The target is a DUF3892 domain-containing protein from Cytophagales, possibly a single domain of it.

Target sequence: MARRQVKCTTKDSMKEVTHVGGQDNYGIRFYESEPDAIHHIENGIHTYFTYADGHQAEVNVVIINGRKHLRTSSDGTTRNNLSKLPDC

Starting nanobody, numbered sequentially rather than by an antibody scheme: QVQLQESGGGLVQPGGSLRLSCAASGSTFSINIMGWYRQAPGKQRELVAAIYRSGYTDYADSVKGRFTISRDNAKNTVYLQMNSLKPEDTAVYYCTALVRETQRDYWGQGTQVTVSS

Computed backbone of the complex, before any changes:
Amino acid sequence: MARRQVKCTTKDSMKEVTHVGGQDNYGIRFYESEPDAIHHIENGIHTYFTYADGHQAEVNVVIINGRKHLRTSSDGTTRNNLSKLPDC
Amino acid sequence: QVQLQESGGGLVQPGGSLRLSCAASGSTFSINIMGWYRQAPGKQRELVAAIYRSGYTDYADSVKGRFTISRDNAKNTVYLQMNSLKPEDTAVYYCTALVRETQRDYWGQGTQVTVSS
Repeated sequence: MARRQVKCTTKDSMKEVTHVGGQDNYGIRFYESEPDAIHHIENGIHTYFTYADGHQAEVNVVIINGRKHLRTSSDGTTRNNLSKLPDC
Repeated sequence: QVQLQESGGGLVQPGGSLRLSCAASGSTFSINIMGWYRQAPGKQRELVAAIYRSGYTDYADSVKGRFTISRDNAKNTVYLQMNSLKPEDTAVYYCTALVRETQRDYWGQGTQVTVSS
């Protein structure tokens, strides 16, 4: 199990996150698809967070219109702070 | 398959500079991250710097402000400019490439950097 800081994302033409990238607590780089990250979260394989402006926020799986998405924790389902990260 | 060829290591005095180069060849379409790790004798391997396809860069705190990673996408080559070198920077430096979705790291053979007065 690793704790992964998401530092960048890749977005599609609809501005939806398709991949997440960054570094874990062991210093290992990662770059993986959103479905793989969802799988890792739902099965307790890895945890993911963002860090900005002195704040750490957990990345969770949420359901929006019947589809699973990644979102940061404290902003509920309406914000998409992940899509605002730098491009990978 | 990806092949990585490093160059630029050597012996340098404290405060000096070196520039490492790493050229990638083979199936380079699938590379999303290139970067450098280092390992000193008796220590764990550590990330030094990484650069993503988009140009996003990340650095270890210990080298931030002294090292600069850059990429020539046309040549599939990554560079590490190392300034203000310290004896603590002495290590074997490995070029790495992370392949998308397989999470397979490809590694170069390593190049020795020695900083000694």

All structures and binding effects here are model predictions, and experiments might show something different.

## Step 1: Y52D

Binder Y52, in CDR2, lies against target C8, G21 and C88 and hydrogen-bonds to the backbone of target G22. Substituting aspartate is predicted to diminish binding sharply. The variant has no reliable placement on the target, probably because a short, charged side chain cannot cover the surface that the ring does.

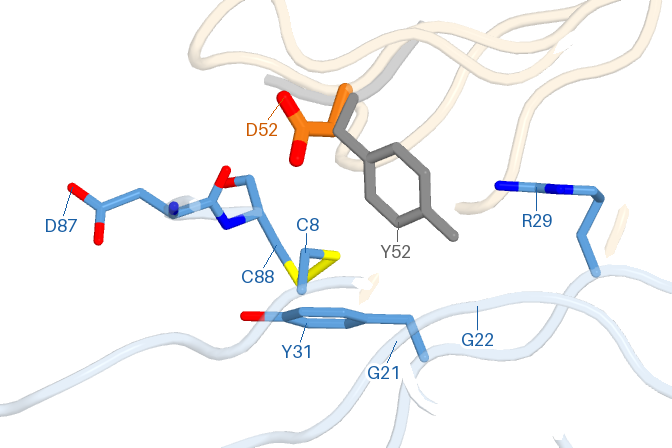
Y52D overlaid on the earlier pose near target C8, G21, G22 and C88, with the old side chain gray, the new one orange and target residues blue. The close-ups each come from a single predicted structure, whose polar contacts are dashed; some don't hold up in repeat predictions, and the text doesn't count them.

## Step 2: D58E

Binder D58, in CDR2, forms a salt bridge with target K7. With glutamate, the nanobody is predicted to bind worse, and its pose becomes uncertain. The charge is unchanged, so the extra methylene may put the carboxylate out of position.

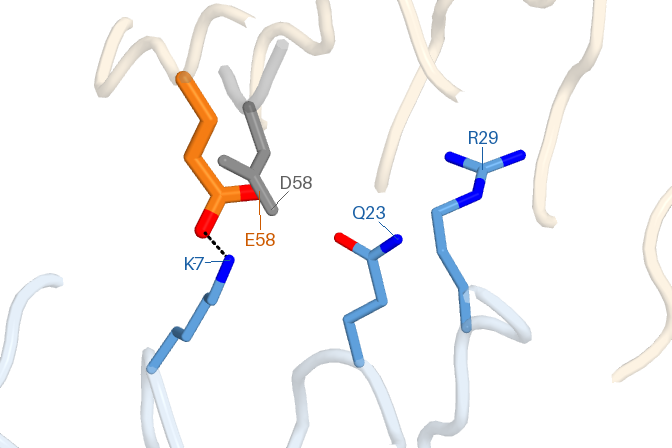
D58E with target K7, Q23 and R29.

## Step 3: Y52S+S54G

Alongside the Y52 ring, binder S54 rests on target D87 and C88 and hydrogen-bonds to their backbone. The modelled interface deteriorates when both residues shrink. No dependable pose emerges; losing the ring or the serine hydroxyl could each be responsible.

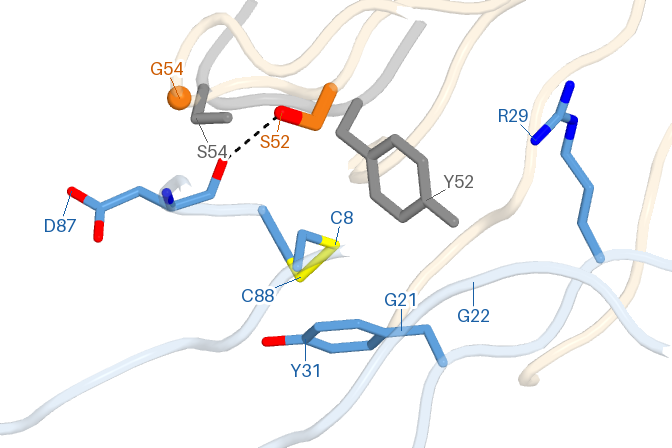
Y52S+S54G with target C8, G22, D87 and C88.

## Step 4: M34F

Binder M34, in CDR1, has no lasting contact with the target. Phenylalanine here is predicted to boost binding, and M34F joins the running best. F34 only grazes target R29, which explains little. This position usually faces the nanobody's core, so the ring may help by supporting the binding loops.

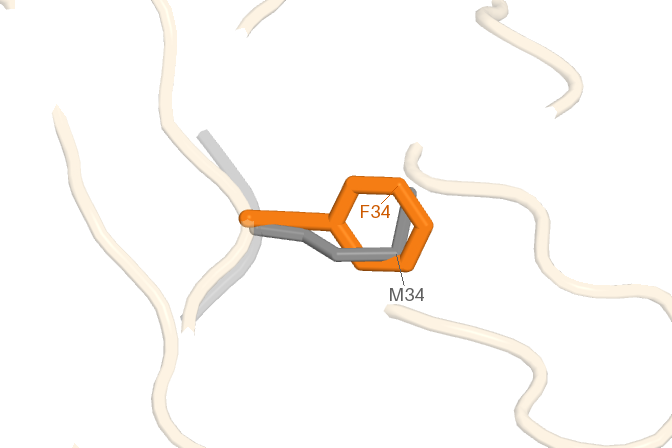
M34F, with no target residue close enough to draw.

## Step 5: Y56P

Binder Y56, in CDR2, packs against target K7, C8 and P86. The proline variant is predicted to bind much worse than the running best. It cannot be placed with confidence, likely because proline removes a broad packing surface and also constrains the loop's backbone.

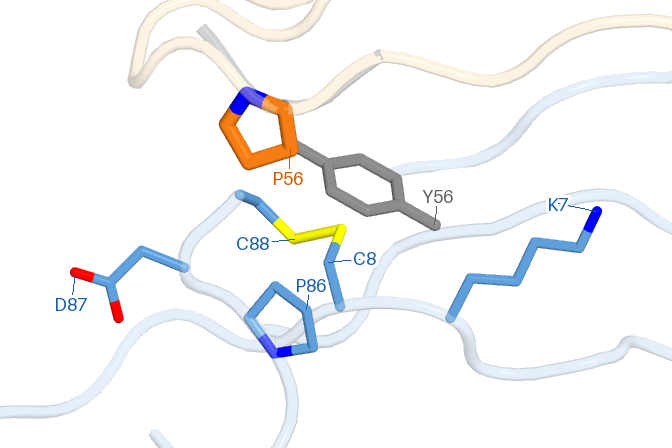
Y56P overlaid on the earlier pose near target K7, C8 and P86.

## Step 6: T102I

Binder T102, in CDR3, makes no consistent target contact. With isoleucine in its place, the modelled interface deteriorates greatly. I102 does not engage the target either, so the contacts leave this result unexplained.

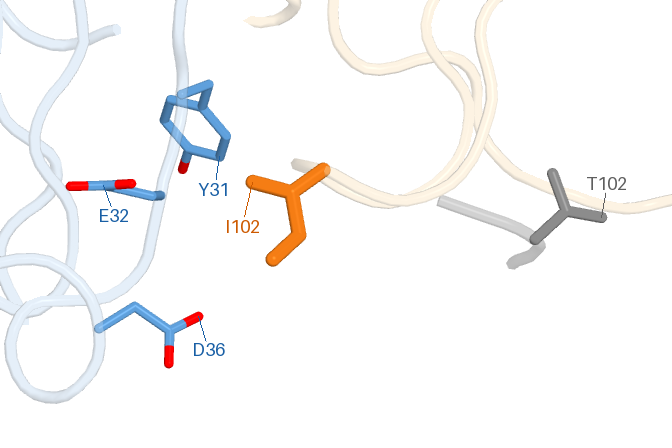
T102I near target Y31, E32 and D36, with the old binder overlaid on the new pose.

## Step 7: Q103V

Neighbouring binder Q103 also lacks a steady hold on the target. Valine is predicted to diminish binding severely, leaving the pose unresolved. There is no direct contact to lose, but a β-branched residue might alter the shape of CDR3.

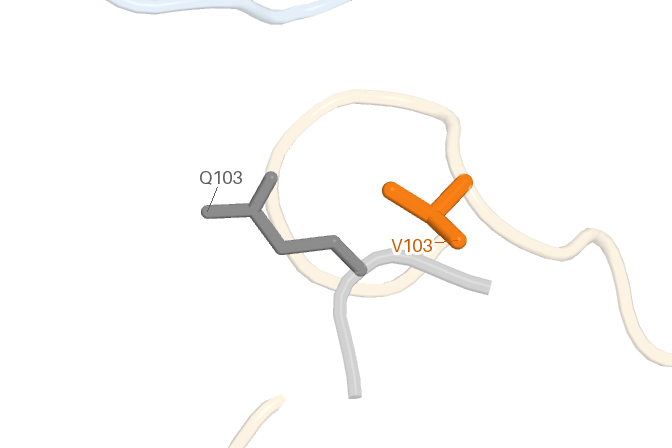
Q103V overlaid on the earlier pose, with no target residue close enough to draw.

## Step 8: I33D+T102I

Binder I33, in CDR1, sits against target R29 and Y31, while T102 has no stable target contact. Together, the substitutions are predicted to boost binding, and both enter the running best.

D33 forms a salt bridge with target R29, and I102 still makes no steady contact. Binder Y37 now packs against target I28 and Y52 against target R29, and the backbones of binder L47 and target G27 hydrogen-bond. Binder N32 leaves target Y31, and the hydrogen bonds from binder Y37 to target G27 and from binder Y52 to target G22 disappear. Since T102I alone fares badly on the same background, I33D appears to drive the gain, perhaps through both the charge pair and this resettling.

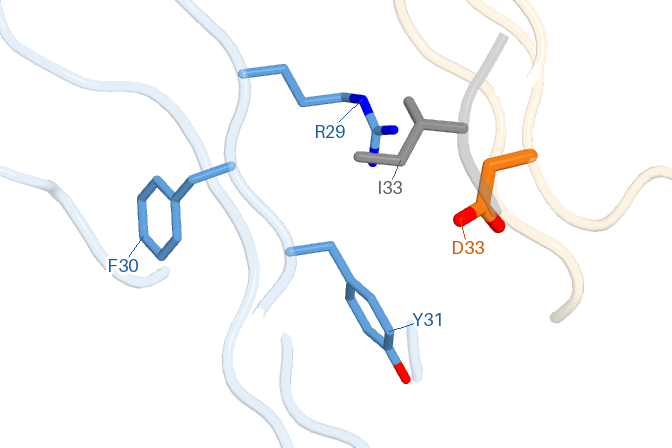
I33D with target R29, F30 and Y31.

## Step 9: Y56H

Binder Y56 spans target K7, C8 and P86 in the running best. With histidine, the modelled interface deteriorates markedly. H56 reaches only P86. Binder T96 gains a hydrogen bond to target R29, but D33 loses its salt bridge and D58 its contacts with target Q23. As with proline, the smaller side chain seems unable to cover this patch.

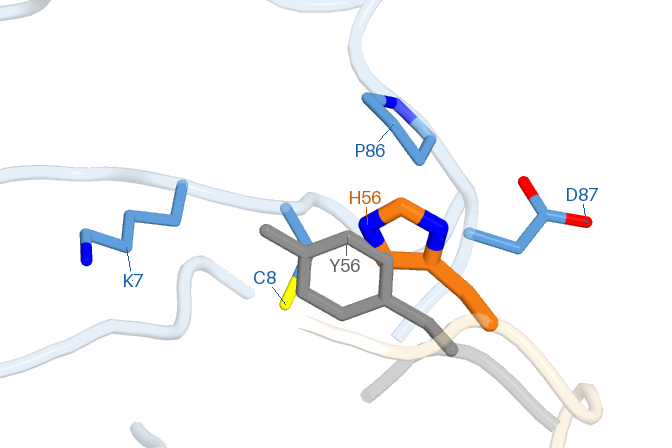
Y56H with target K7, C8, P86 and D87.

## Step 10: L98Y

Binder L98, in CDR3, packs against target Y31. The tyrosine variant is predicted to bind better and becomes the running best. Y98 keeps the same partner, and a ring may suit that aromatic neighbour better than leucine does. The gain comes despite losing the salt bridge from D33 to target R29 and a hydrogen bond from S54 to the backbone of target C88, so neither seems indispensable.

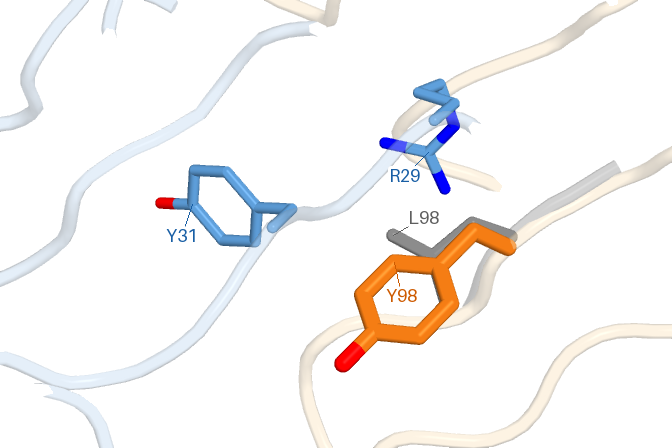
L98Y with target R29 and Y31.

## Step 11: Y52M+R100F

Binder Y52 now lies against target C8, R29 and C88. Binder R100, in CDR3, packs against target Y31 and hydrogen-bonds both to it and to the backbone of target C88. Replacing the two is predicted to diminish binding drastically, and no trustworthy pose remains. Methionine lacks the flat ring and phenylalanine lacks arginine's hydrogen-bond donors; either could matter.

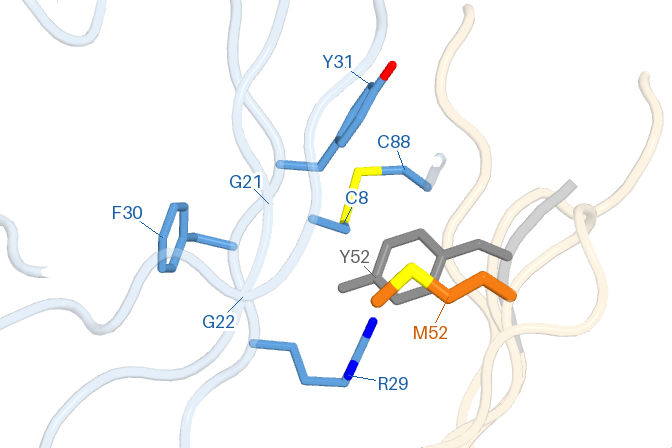
Y52M with target C8, R29, Y31 and C88.

## Step 12: N32D+Y98F

Binder N32, in CDR1, no longer holds a target contact, and Y98 rests on target Y31. Predicted binding is essentially unchanged by this pair, so the running best keeps N32 and Y98. D32 makes no steady contact, and F98 just brushes target R29 and Y31. The Y98 hydroxyl may matter little, although the two substitutions could offset each other.

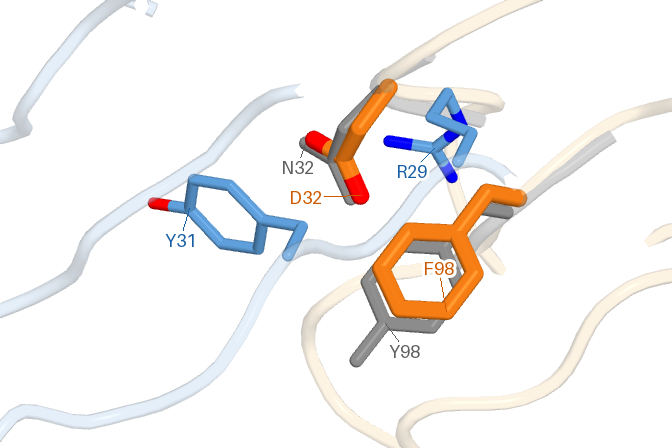
N32D+Y98F with target R29 and Y31.

## Step 13: Y52R+R100L

Binder Y52 covers target C8, R29 and C88, while R100 links target Y31 and C88. This variant is predicted to bind far worse, and its placement is unreliable. Arginine at 52 would bring positive charge beside target R29, and leucine cannot make the side-chain hydrogen bonds of R100. Their separate effects are unknown.

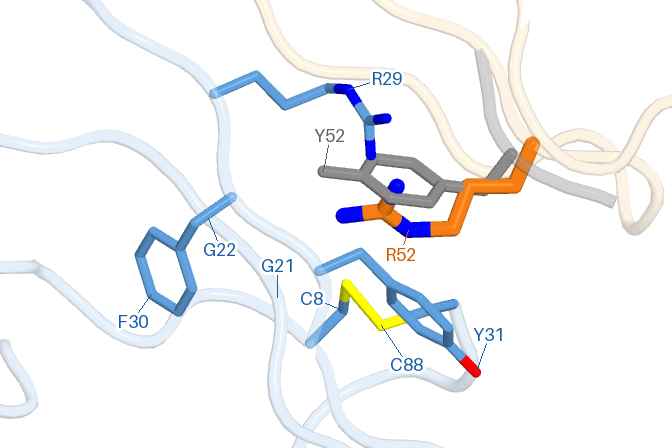
Y52R overlaid on the earlier pose near target C8, R29 and C88.

## Step 14: S54N

Binder S54 nestles against target D87 and C88, hydrogen-bonding to the D87 backbone. Asparagine is predicted to diminish binding heavily. The variant settles into no clear pose, suggesting that the larger amide fits poorly where a small hydroxyl meets the target's C-terminus.

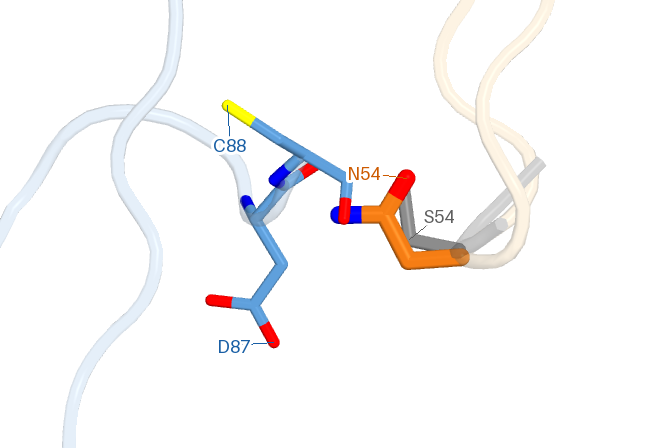
S54N overlaid on the earlier pose near target D87 and C88.

## Step 15: D105N

Binder D105, in CDR3, forms a salt bridge with target R29. With the neutral amide, the modelled interface deteriorates steeply. N105 hardly reaches R29. Binder S54 regains its hydrogen bond to target C88, but Y37 lets go of target I28 and D58 of target Q23. Because the two side chains are similar in size, the lost charge is the likely cause.

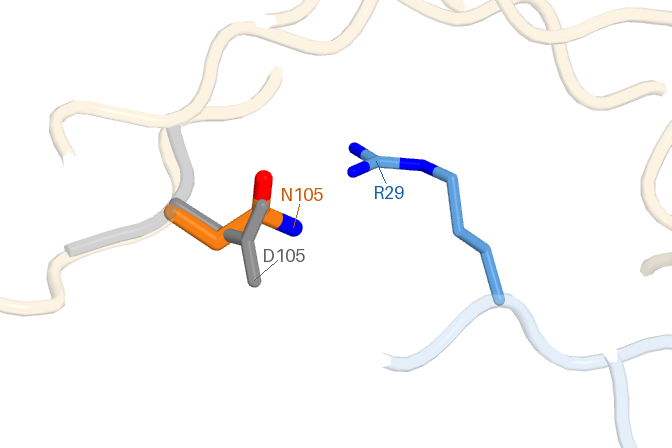
D105N with target R29.

## Step 16: Y52H+Y59H

Binder Y52 contacts target C8, R29 and C88, and Y59, also in CDR2, hydrogen-bonds through its backbone to target Q23. The double histidine variant is predicted to bind much worse and has no convincing pose. A backbone bond could survive a side-chain change, which casts suspicion on the smaller ring at 52, though neither substitution is tested alone.

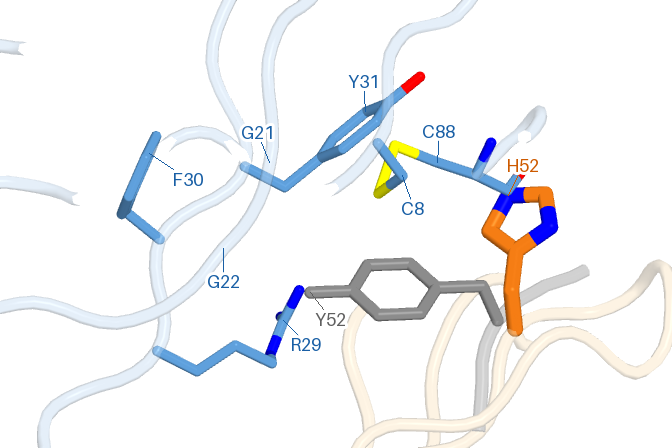
Y52H overlaid on the earlier pose near target C8, R29 and C88.

## Step 17: D58E+Y98D

Binder D58 pairs with the charge of target K7 and hydrogen-bonds to target Q23, while Y98 lies against target Y31. These substitutions are predicted to diminish binding greatly, and the pose is again uncertain. D58E is unfavorable alone in an earlier design, and trading the ring at 98 for a small acid may add to the damage.

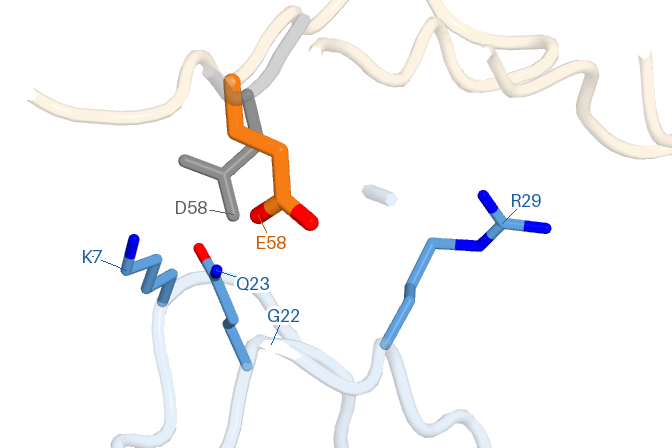
D58E with target K7, Q23 and R29.

## Overall best and what the target favors

The overall best carries I33D+M34F+L98Y+T102I. It has a confidently modelled interface and is predicted to bind far better than the starting nanobody.

Final sequence: QVQLQESGGGLVQPGGSLRLSCAASGSTFSINDFGWYRQAPGKQRELVAAIYRSGYTDYADSVKGRFTISRDNAKNTVYLQMNSLKPEDTAVYYCTAYVREIQRDYWGQGTQVTVSS

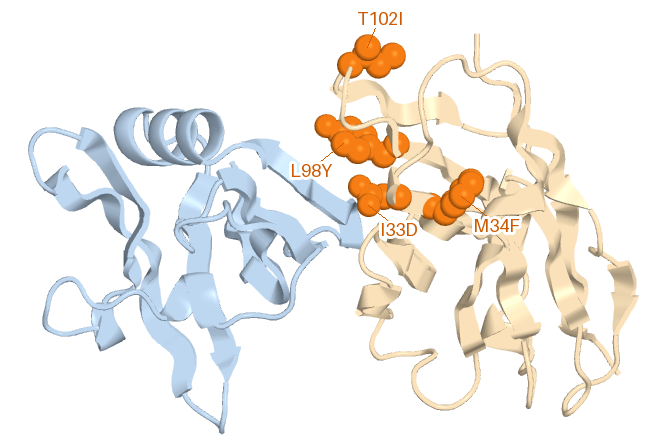
The whole final complex, with the target pale blue, the binder pale orange and side chains that differ from the start as orange spheres.

The predictions favor keeping CDR2 intact: a large ring at binder Y52 over target C8, R29 and C88, another at Y56 over target K7, C8 and P86, a small hydroxyl at S54 beside the target's C-terminus, and a short acid at D58 for target K7 and Q23. Framework residues Y37 and L47 add packing and hydrogen bonds along target G27 to R29, though neither is varied here.

Near target R29, the models favor negative charge at binder 105 and apparently at 33, although only D105 keeps its salt bridge. Target Y31 seems to suit an aromatic residue at binder 98 and hydrogen bonding from R100, which is only ever replaced together with Y52. Phenylalanine at binder 34 is favored despite minimal contact.

The predictions argue against shrinking either CDR2 ring, enlarging S54 or D58, and neutralizing D105. They also caution against treating CDR3 positions without target contacts as free to change: Q103V and T102I each fare badly alone, and I102 is carried forward only in company with D33.